# Fitting a minibinder to a homing endonuclease domain

A phenylalanine stood out from a helix of the target, offering a broad aromatic ring beside a pair of small alanines. That target was a DOD-type homing endonuclease domain-containing protein from Candidatus Kaiserbacteria, possibly just one domain of it.

Target sequence: MGAIKTLRYPKKSHRKKVTIPKRSKALAEFHGIMLGDGGIGNPWQATITLNATKDREYARYIQKLVSDLFALAPVIIKSKDRDALRILINSTTTVDFLVSSGLSRGNKLAKGLRIPKWILAKPSYRLACVRGLVDTDGCIFIHKHVVAKKLYRNIGLTFSSRSPELIFQVAAILGEFKIVPHITMRGTDIYLYQADAVARYLEIFGSSNTRITSVYEQWRGDRAA

Starting binder, 87 residues: DDDDDDDDEEYASELLLATVLIEVIVKPLGKYFPRGSPSDLEEMIERFLRVVRDFKDAVTNPEAKAGYRNLERFLKFMLELLRARRR

Here is the predicted structure of the unmutated complex.
């Protein structure tokens, strides 16, 4: 068992103990983040892999979320070879807790990646978990097309997963809040094609990722001009 | 409790959720069934069954729970038919 090297030395207070959180909206959002971009490959470590350029502020949000939930300071490592960063949560106790609360060790897809039942039990938990999933595996986009010689700039939102269970769970939860999704033929993508649907999504679910919120605010500001 | 005022909307949400699951699950099955192999369709039905069971166990509204129970029975029946055709 090798020691895990970090980019900086932790303070003594960070090695004392870890809090086991109660079920909450914050924990449900963290589960969504883990289902999206996270992994548990080792007994002592959970990881979240993000884009180093686009998700820099979101990484700070996740650091605070982890600190608030577990009373530990995660380590951030930037990859030398890719535009990626990893948030490392180094705690056997936290990993054991996360697995007991619905996350899988190893290959998530092989084990049926889906939202755990305790999150499905409350609308506010379902809402928070979907926010975490979309903030990690979602994409907001603007496309242009011409109809009857008028230029239209439409905003859309997608969520992608190779888990058909997760796709249907997310689609059903969106429908709970009257956002009817389009699921692609292969069943791997959810699309919100209408600006009204994207606006309702952001009003109801929100986003903690500036990658999403900044594009929407730019699009809304351009329409007002 | 920080979420107590959600219970009234939870009742309405659970009924709407059951309706969306039927529309979201059943429509892809209809499109997939004519084109997919029997083993691919069985696998997809098993995945839908897992989702339906999770919602059935999680929801508290009796009408929503009964709806998920009925969908579960339907998907089990489809699976049995597909397996019988292979014999």
């Amino acid at each position: 068992m090798g020691a895990i090297k970090t980019l900086r030395y932790p303070k003594k207070s960070h090695r004392k103990k870890v809090t086991i959180p109660k079920r909450s909206k914050a924990l449900a959002e963290f589960h969504g983040i883990m289902l999206g971009d996270g992994g548990i490959g080792n007994p002592w470590q959970a990881t979240i892999t993000l884009n180093a350029t686009k998700d820099r502020e979101y990484a700070r949000y996740i650091q605070k979320l982890v600190s608030d939930l577990f009373a530990l300071a995660p380590v951030i490592i930037k990859s030398k070879d890719r535009d990626a960063l990893r948030i490392l949560i180094n705690s056997t106790t936290t990993v054991d807790f996360l697995v007991s609360s619905g996350l899988s060790r190893g290959n998530k897809l092989a084990k049926g990646l889906r939202i755990p039942k305790w999150i499905l039990a409350k609308p506010s938990y379902r809402l928070a978990c979907v926010r975490g999933l979309v903030d990690t595996d979602g994409c907001i986009f603007i496309h242009k097309h011409v109809v009857a010689k008028k230029l239209y700039r439409n905003i859309g939102l997608t969520f992608s997963s190779r888990s058909p269970e997760l796709i249907f769970q997310v689609a059903a939860i969106l429908g709970e809040f009257k956002i009817v999704p389009h699921i692609t033929m292969r069943g791997t993508d959810i699309y919100l094609y209408q600006a009204d649907a994207v606006a309702r999504y952001l009003e109801i679910f929100g986003s903690s990722n500036t990658r999403i919120t900044s594009v929407y605010e730019q699009w809304r500001g351009d329409r007002a001009a | 409790d920080d979420d107590d005022d959600d219970d009234d909307e939870e009742y309405a949400s659970e009924l709407l959720l059951a309706t969306v699951l039927i529309e979201v699950i059943v429509k892809p099955l209809g499109k997939y069934f004519p084109r997919g192999s029997p083993s691919d369709l069985e696998e997809m039905i098993e995945r839908f069954l897992r989702v339906v069971r999770d919602f059935k166990d999680a929801v508290t509204n009796p009408e929503a729970k009964a709806g998920y129970r009925n969908l579960e029975r339907f998907l089990k029946f489809m699976l049995e038919l597909l397996r019988a055709r292979r014999r």

Two binder helices met at that ring, the target's Phe168. Each mutant was made from the best design so far, called the baseline, and compared with it. All structures and changes in binding described here were computed, and none was measured.

## Around Phe168 and the charged edge

The first mutant changed the binder's leucine 17 to tryptophan and aspartate 54 to glutamate, and predicted affinity held about level. On the first helix, Leu17 had rested on the target's Ala172, whereas the bulkier tryptophan lay against Glu176. On the second, Glu54 kept the negative charge and the salt bridge to the target's Arg114. Neither swap was kept.

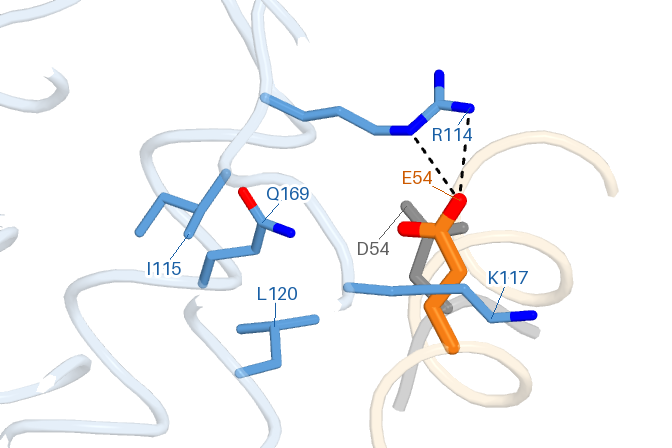
Aspartate 54 to glutamate near the target's Arg114 and Lys117, with the old side chain gray, the new one orange and target residues blue. These views use one predicted model apiece and draw its polar contacts as dashes; the discussion ignores those that don't recur across predictions.

Swapping phenylalanine 48 to isoleucine along with aspartate 54 to tyrosine brought a large predicted loss. The original residues had touched the target's Phe168 and paired with its Arg114, respectively. Tyrosine cannot form that salt bridge, which may have mattered, but the mutant could not be placed reliably and neither swap could be blamed alone. Both were dropped.

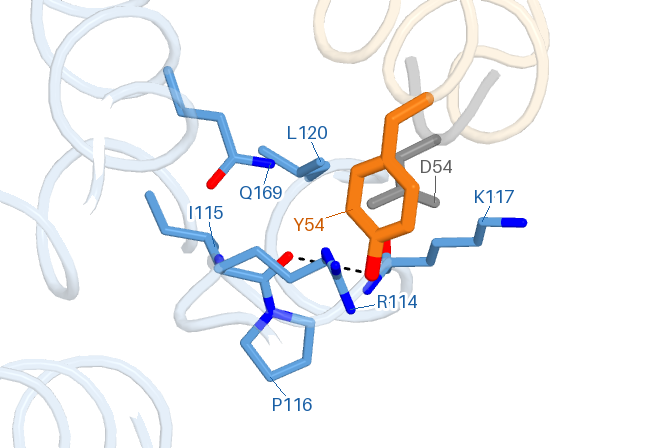
Aspartate 54 to tyrosine, with the target's Arg114, Lys117 and Leu120.

Changing phenylalanine 48 to leucine was predicted to improve binding. Leucine still met the target's Phe168, while the binder shifted and its Leu16 left the target's Gly175 and Lys178. Perhaps a smaller hydrophobic side chain let the helices settle more comfortably around the ring. This mutant became the baseline.

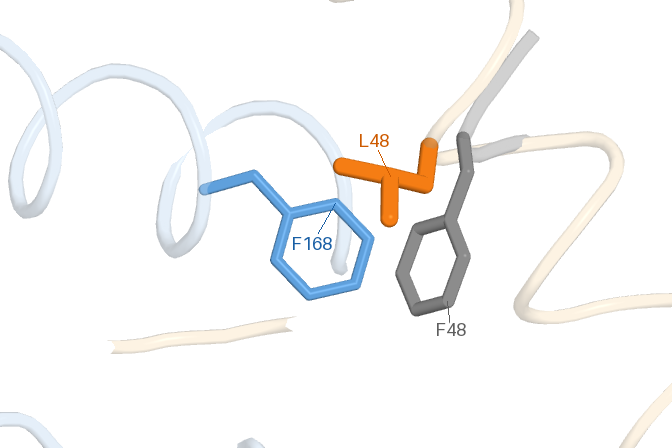
Phenylalanine 48 to leucine beside the target's Phe168.

## Along the target's central helix

Valine 20 to alanine, paired with phenylalanine 55 to isoleucine, left the design about as likely to bind, by the model. Ala20 kept valine's contacts with the target's Ala172 and Gly175. Phe55 had spanned the target's Leu120, Gln169, Ala172 and Ile173, but isoleucine only grazed Leu120. The binder shifted and picked up contacts through its first helix, possibly compensating. The baseline stood.

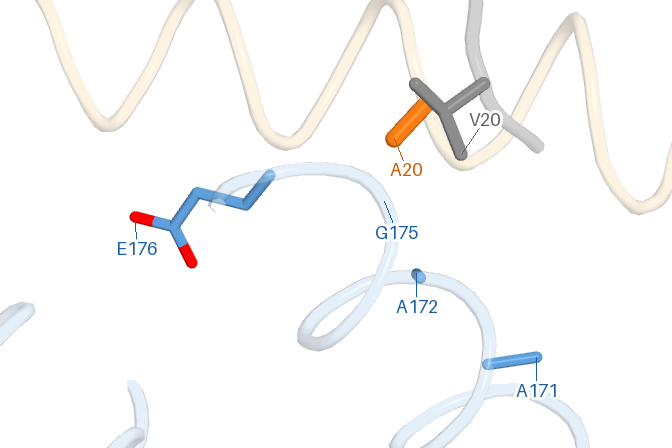
Valine 20 to alanine, facing the target's Ala172 and Gly175.

Predicted affinity rose with aspartate 40 to glutamine and arginine 47 to alanine, both on the second helix. Asp40 had lacked a steady partner, whereas Gln40 hydrogen-bonded to the backbone of the target's Met185. Ala47 gave up a salt bridge to the target's Glu165 but stayed against Pro164 and Glu165 and also touched Phe168. Either the new bond or the reduced bulk could have helped, and both swaps were carried forward.

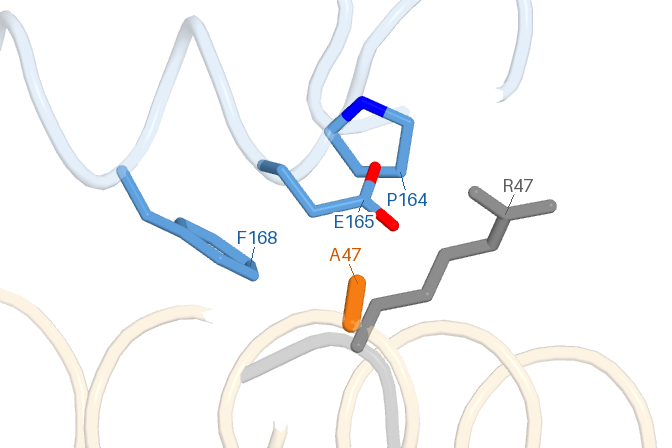
Arginine 47 to alanine, with the target's Pro164, Glu165 and Phe168.

Tried alone on this baseline, valine 20 to alanine was superior by the score and was kept. Valine had touched the target's Ala172 and Gly175, and alanine touched just Gly175. Meanwhile, the binder's Ile25 reached the target's Ala171, and its Phe55 reached Gln169. Glycine and alanine make a flat helix surface, so a short side chain opposite them plausibly allowed a closer approach.

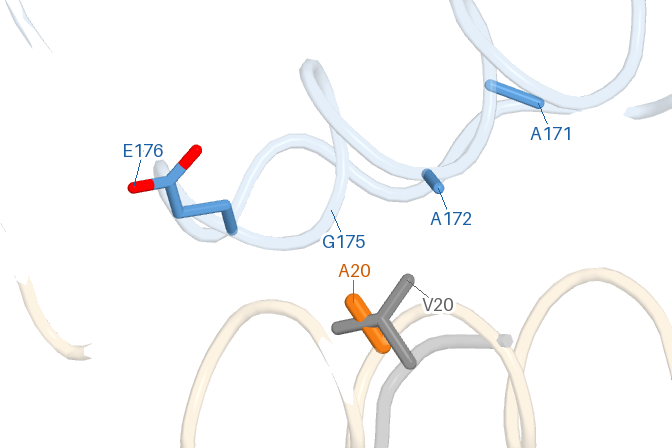
Valine 20 to alanine opposite the target's Ala171, Ala172, Gly175 and Glu176.

With phenylalanine 55 to valine, predicted affinity fell sharply. The ring had covered the target's Leu120, Gln169 and Ala172, while valine scarcely reached Leu120. The binder's Ile25 and Val51 also lost contact with the target's Ala171 and Phe168, respectively. In this baseline, at least, the ring seemed to support the packing around it, and Phe55 stayed.

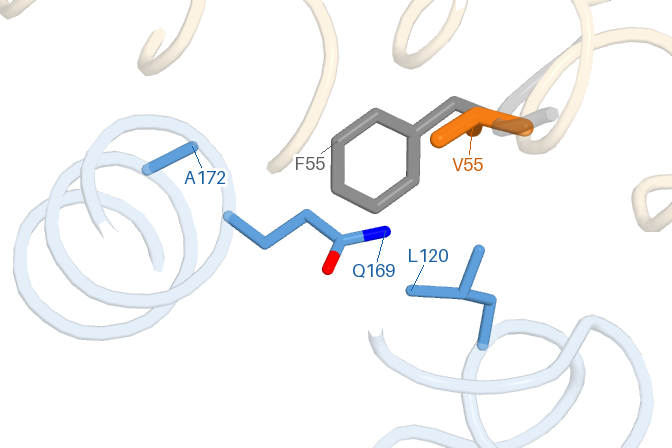
Phenylalanine 55 to valine, with the target's Leu120, Gln169 and Ala172.

## The acidic tail and the first helix

Swapping aspartate 5 to phenylalanine made the design more likely to bind, by the model. In the binder's N-terminal tail, Asp5 had made no lasting contact. Phenylalanine settled against the target's Pro123, Ser124, Leu127 and Phe177, a largely nonpolar patch that presumably suited a ring better than a charge. Phe5 joined the baseline.

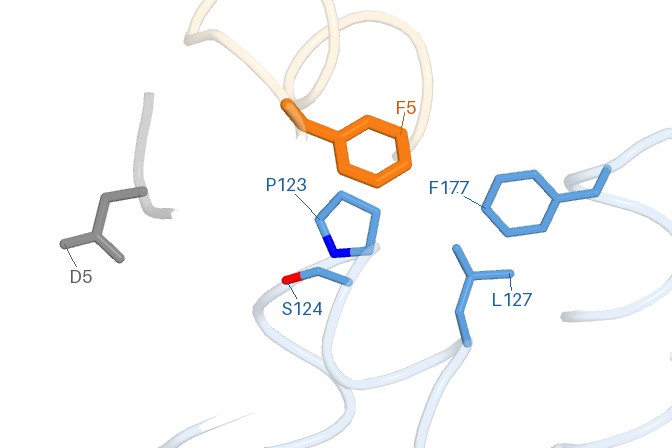
Aspartate 5 to phenylalanine near the target's Pro123, Ser124, Leu127 and Phe177, with the old binder laid onto the new pose.

Aspartate 4 to glutamate and leucine 16 to glutamine together made no appreciable difference to predicted binding. Either acid at position 4 formed a salt bridge with the target's Lys25, and either side chain at 16 lay against its Glu176. The contacts were preserved, and neither swap was adopted.

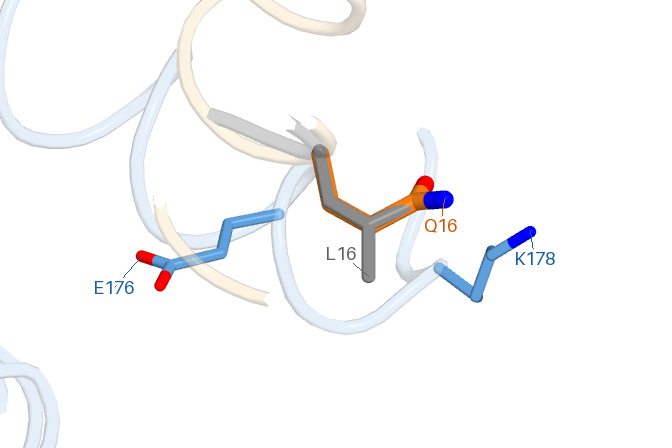
Leucine 16 to glutamine beside the target's Glu176 and Lys178.

Farther along the first helix, proline 28 to phenylalanine and lysine 31 to arginine produced a predicted gain. Pro28 had had no regular partner, but Phe28 reached the target's Phe168, Ile183 and Gly187. Lys31 had only brushed the target's Met185, while arginine leaned on it and hydrogen-bonded to the backbone of Ile183. Extra burial, the new bond or the removal of a helix-straining proline could each have contributed. Both swaps entered the baseline.

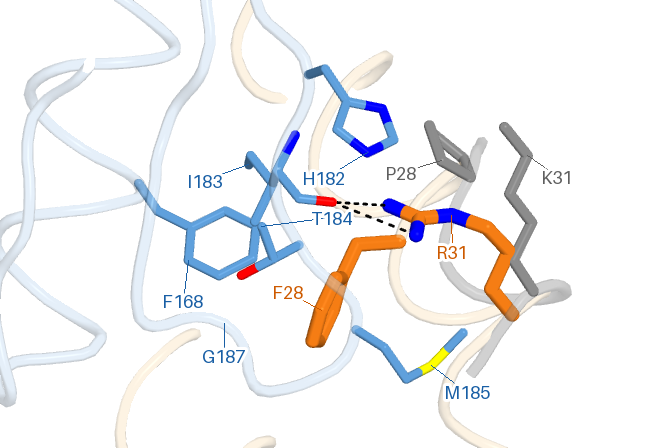
Proline 28 to phenylalanine and lysine 31 to arginine, with the target's Phe168, Ile183, Met185 and Gly187.

Aspartate 2 to methionine, combined with phenylalanine 55 to serine, came out about even by the score. Met2 lost aspartate's contact with the target's Lys25, and Ser55 kept only a faint touch on its Leu120. The contacts did not explain why this was tolerated when valine at 55 had been so costly, though the baseline had since gained Phe5 and Phe28. The pair was set aside.

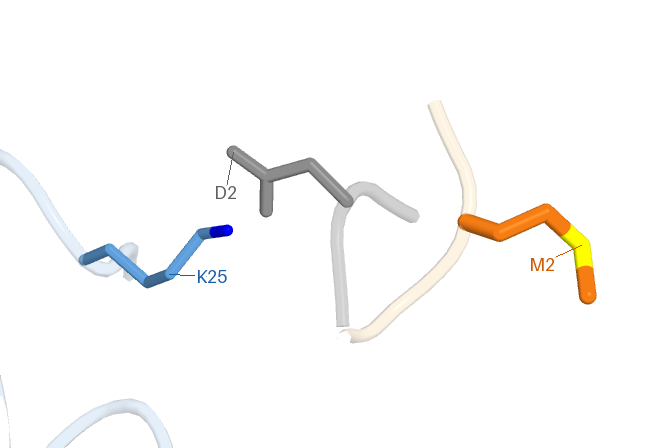
Aspartate 2 to methionine, with the target's Lys25.

Changing aspartate 4 to tryptophan gave neither a predicted gain nor a loss. The tail traded its salt bridge with the target's Lys25 for nonpolar contact with Leu127, apparently a fair exchange. Asp4 remained.

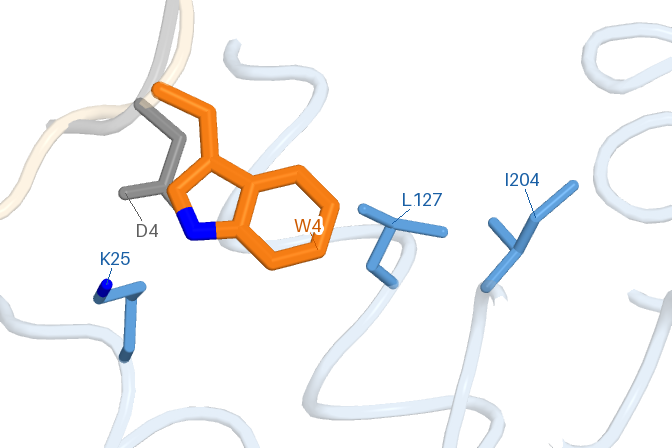
Aspartate 4 to tryptophan near the target's Lys25, Leu127 and Ile204.

## From Phe168 out to the rims

Predicted affinity was essentially unmoved by isoleucine 25 to leucine. The binder's Ile25 had sat against the target's Phe168, which leucine merely skimmed. Other binder side chains also covered that ring, perhaps making this contact dispensable. The baseline kept isoleucine.

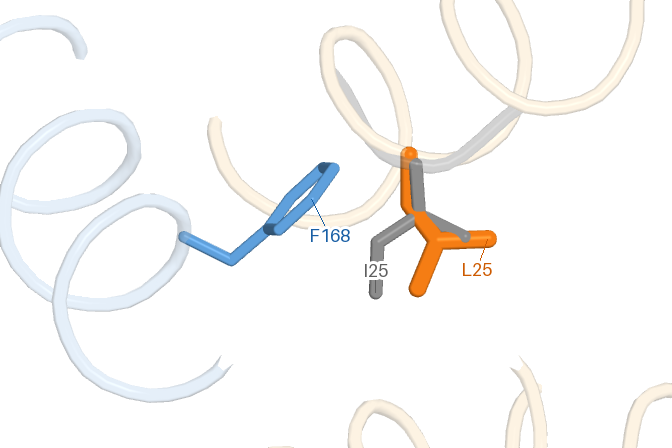
Isoleucine 25 to leucine beside the target's Phe168.

Reverting arginine 31 to lysine left the design about equally likely to bind, by the model. Lysine still rested on the target's Met185 but lost the hydrogen bond to Ile183. This pointed to Phe28 as the main source of the earlier paired gain, although Arg31 stayed in place.

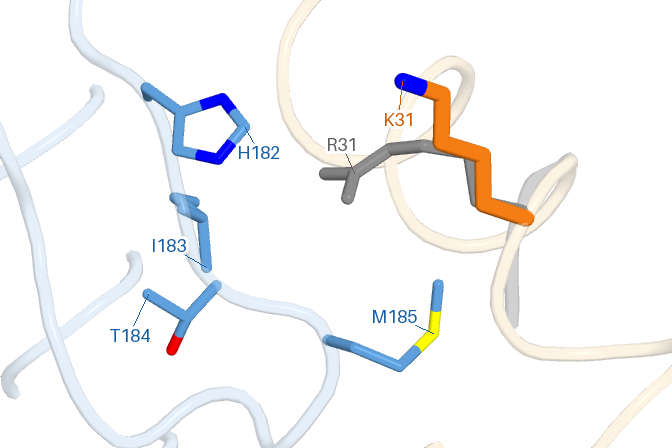
Arginine 31 to lysine, with the target's Ile183 and Met185.

On the second helix, alanine 58 to glutamate was predicted to leave binding much the same. Glutamate kept the contacts with the target's Lys117 and Ala121 but lost Leu120, and formed no salt bridge with the lysine. The binder's Phe55 also slipped off the target's Ala172. The swap was not retained.

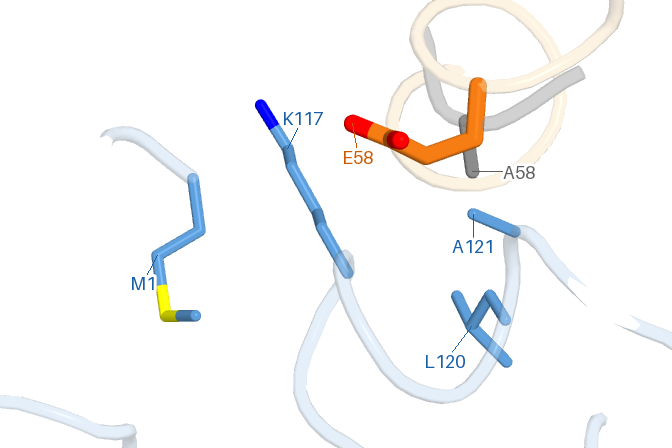
Alanine 58 to glutamate near the target's Lys117, Leu120 and Ala121.

## The whole interface

The best design carried seven swaps, giving it Phe5, Ala20, Phe28, Arg31, Gln40, Ala47 and Leu48. It was far superior to the start by the score, and its interface was predicted with confidence.

Final sequence: DDDDFDDDEEYASELLLATALIEVIVKFLGRYFPRGSPSQLEEMIEALLRVVRDFKDAVTNPEAKAGYRNLERFLKFMLELLRARRR

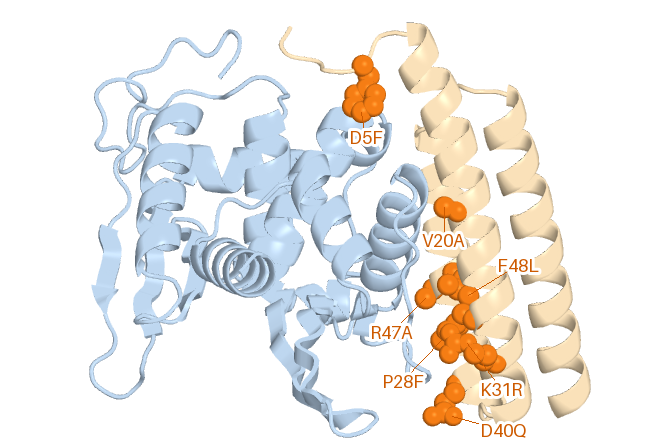
The final complex, with the target pale blue, the binder pale orange and the side chains that differ from the start as orange spheres.

The predictions favored a hydrophobic collar around the target's Phe168, built from the binder's Leu21, Val24, Ile25, Phe28 and Leu48, with leucine preferred over phenylalanine at 48. They also favored a small residue at 20, opposite the target's Gly175, and an aromatic ring at 5, on the patch around its Leu127 and Phe177. Gln40 and Ala47 were favored as a pair.

At the edge, the binder's Arg50, Asp54 and Asp57 met opposite charges on the target's Glu165, Arg114 and Lys117, while binder positions 2, 4, 16, 31 and 58 tolerated the alternatives tried. The predictions argued against combining isoleucine at 48 with tyrosine at 54, and against valine at 55. Phenylalanine remained the safest choice there, since smaller residues broke even only in other baselines and alongside a second swap.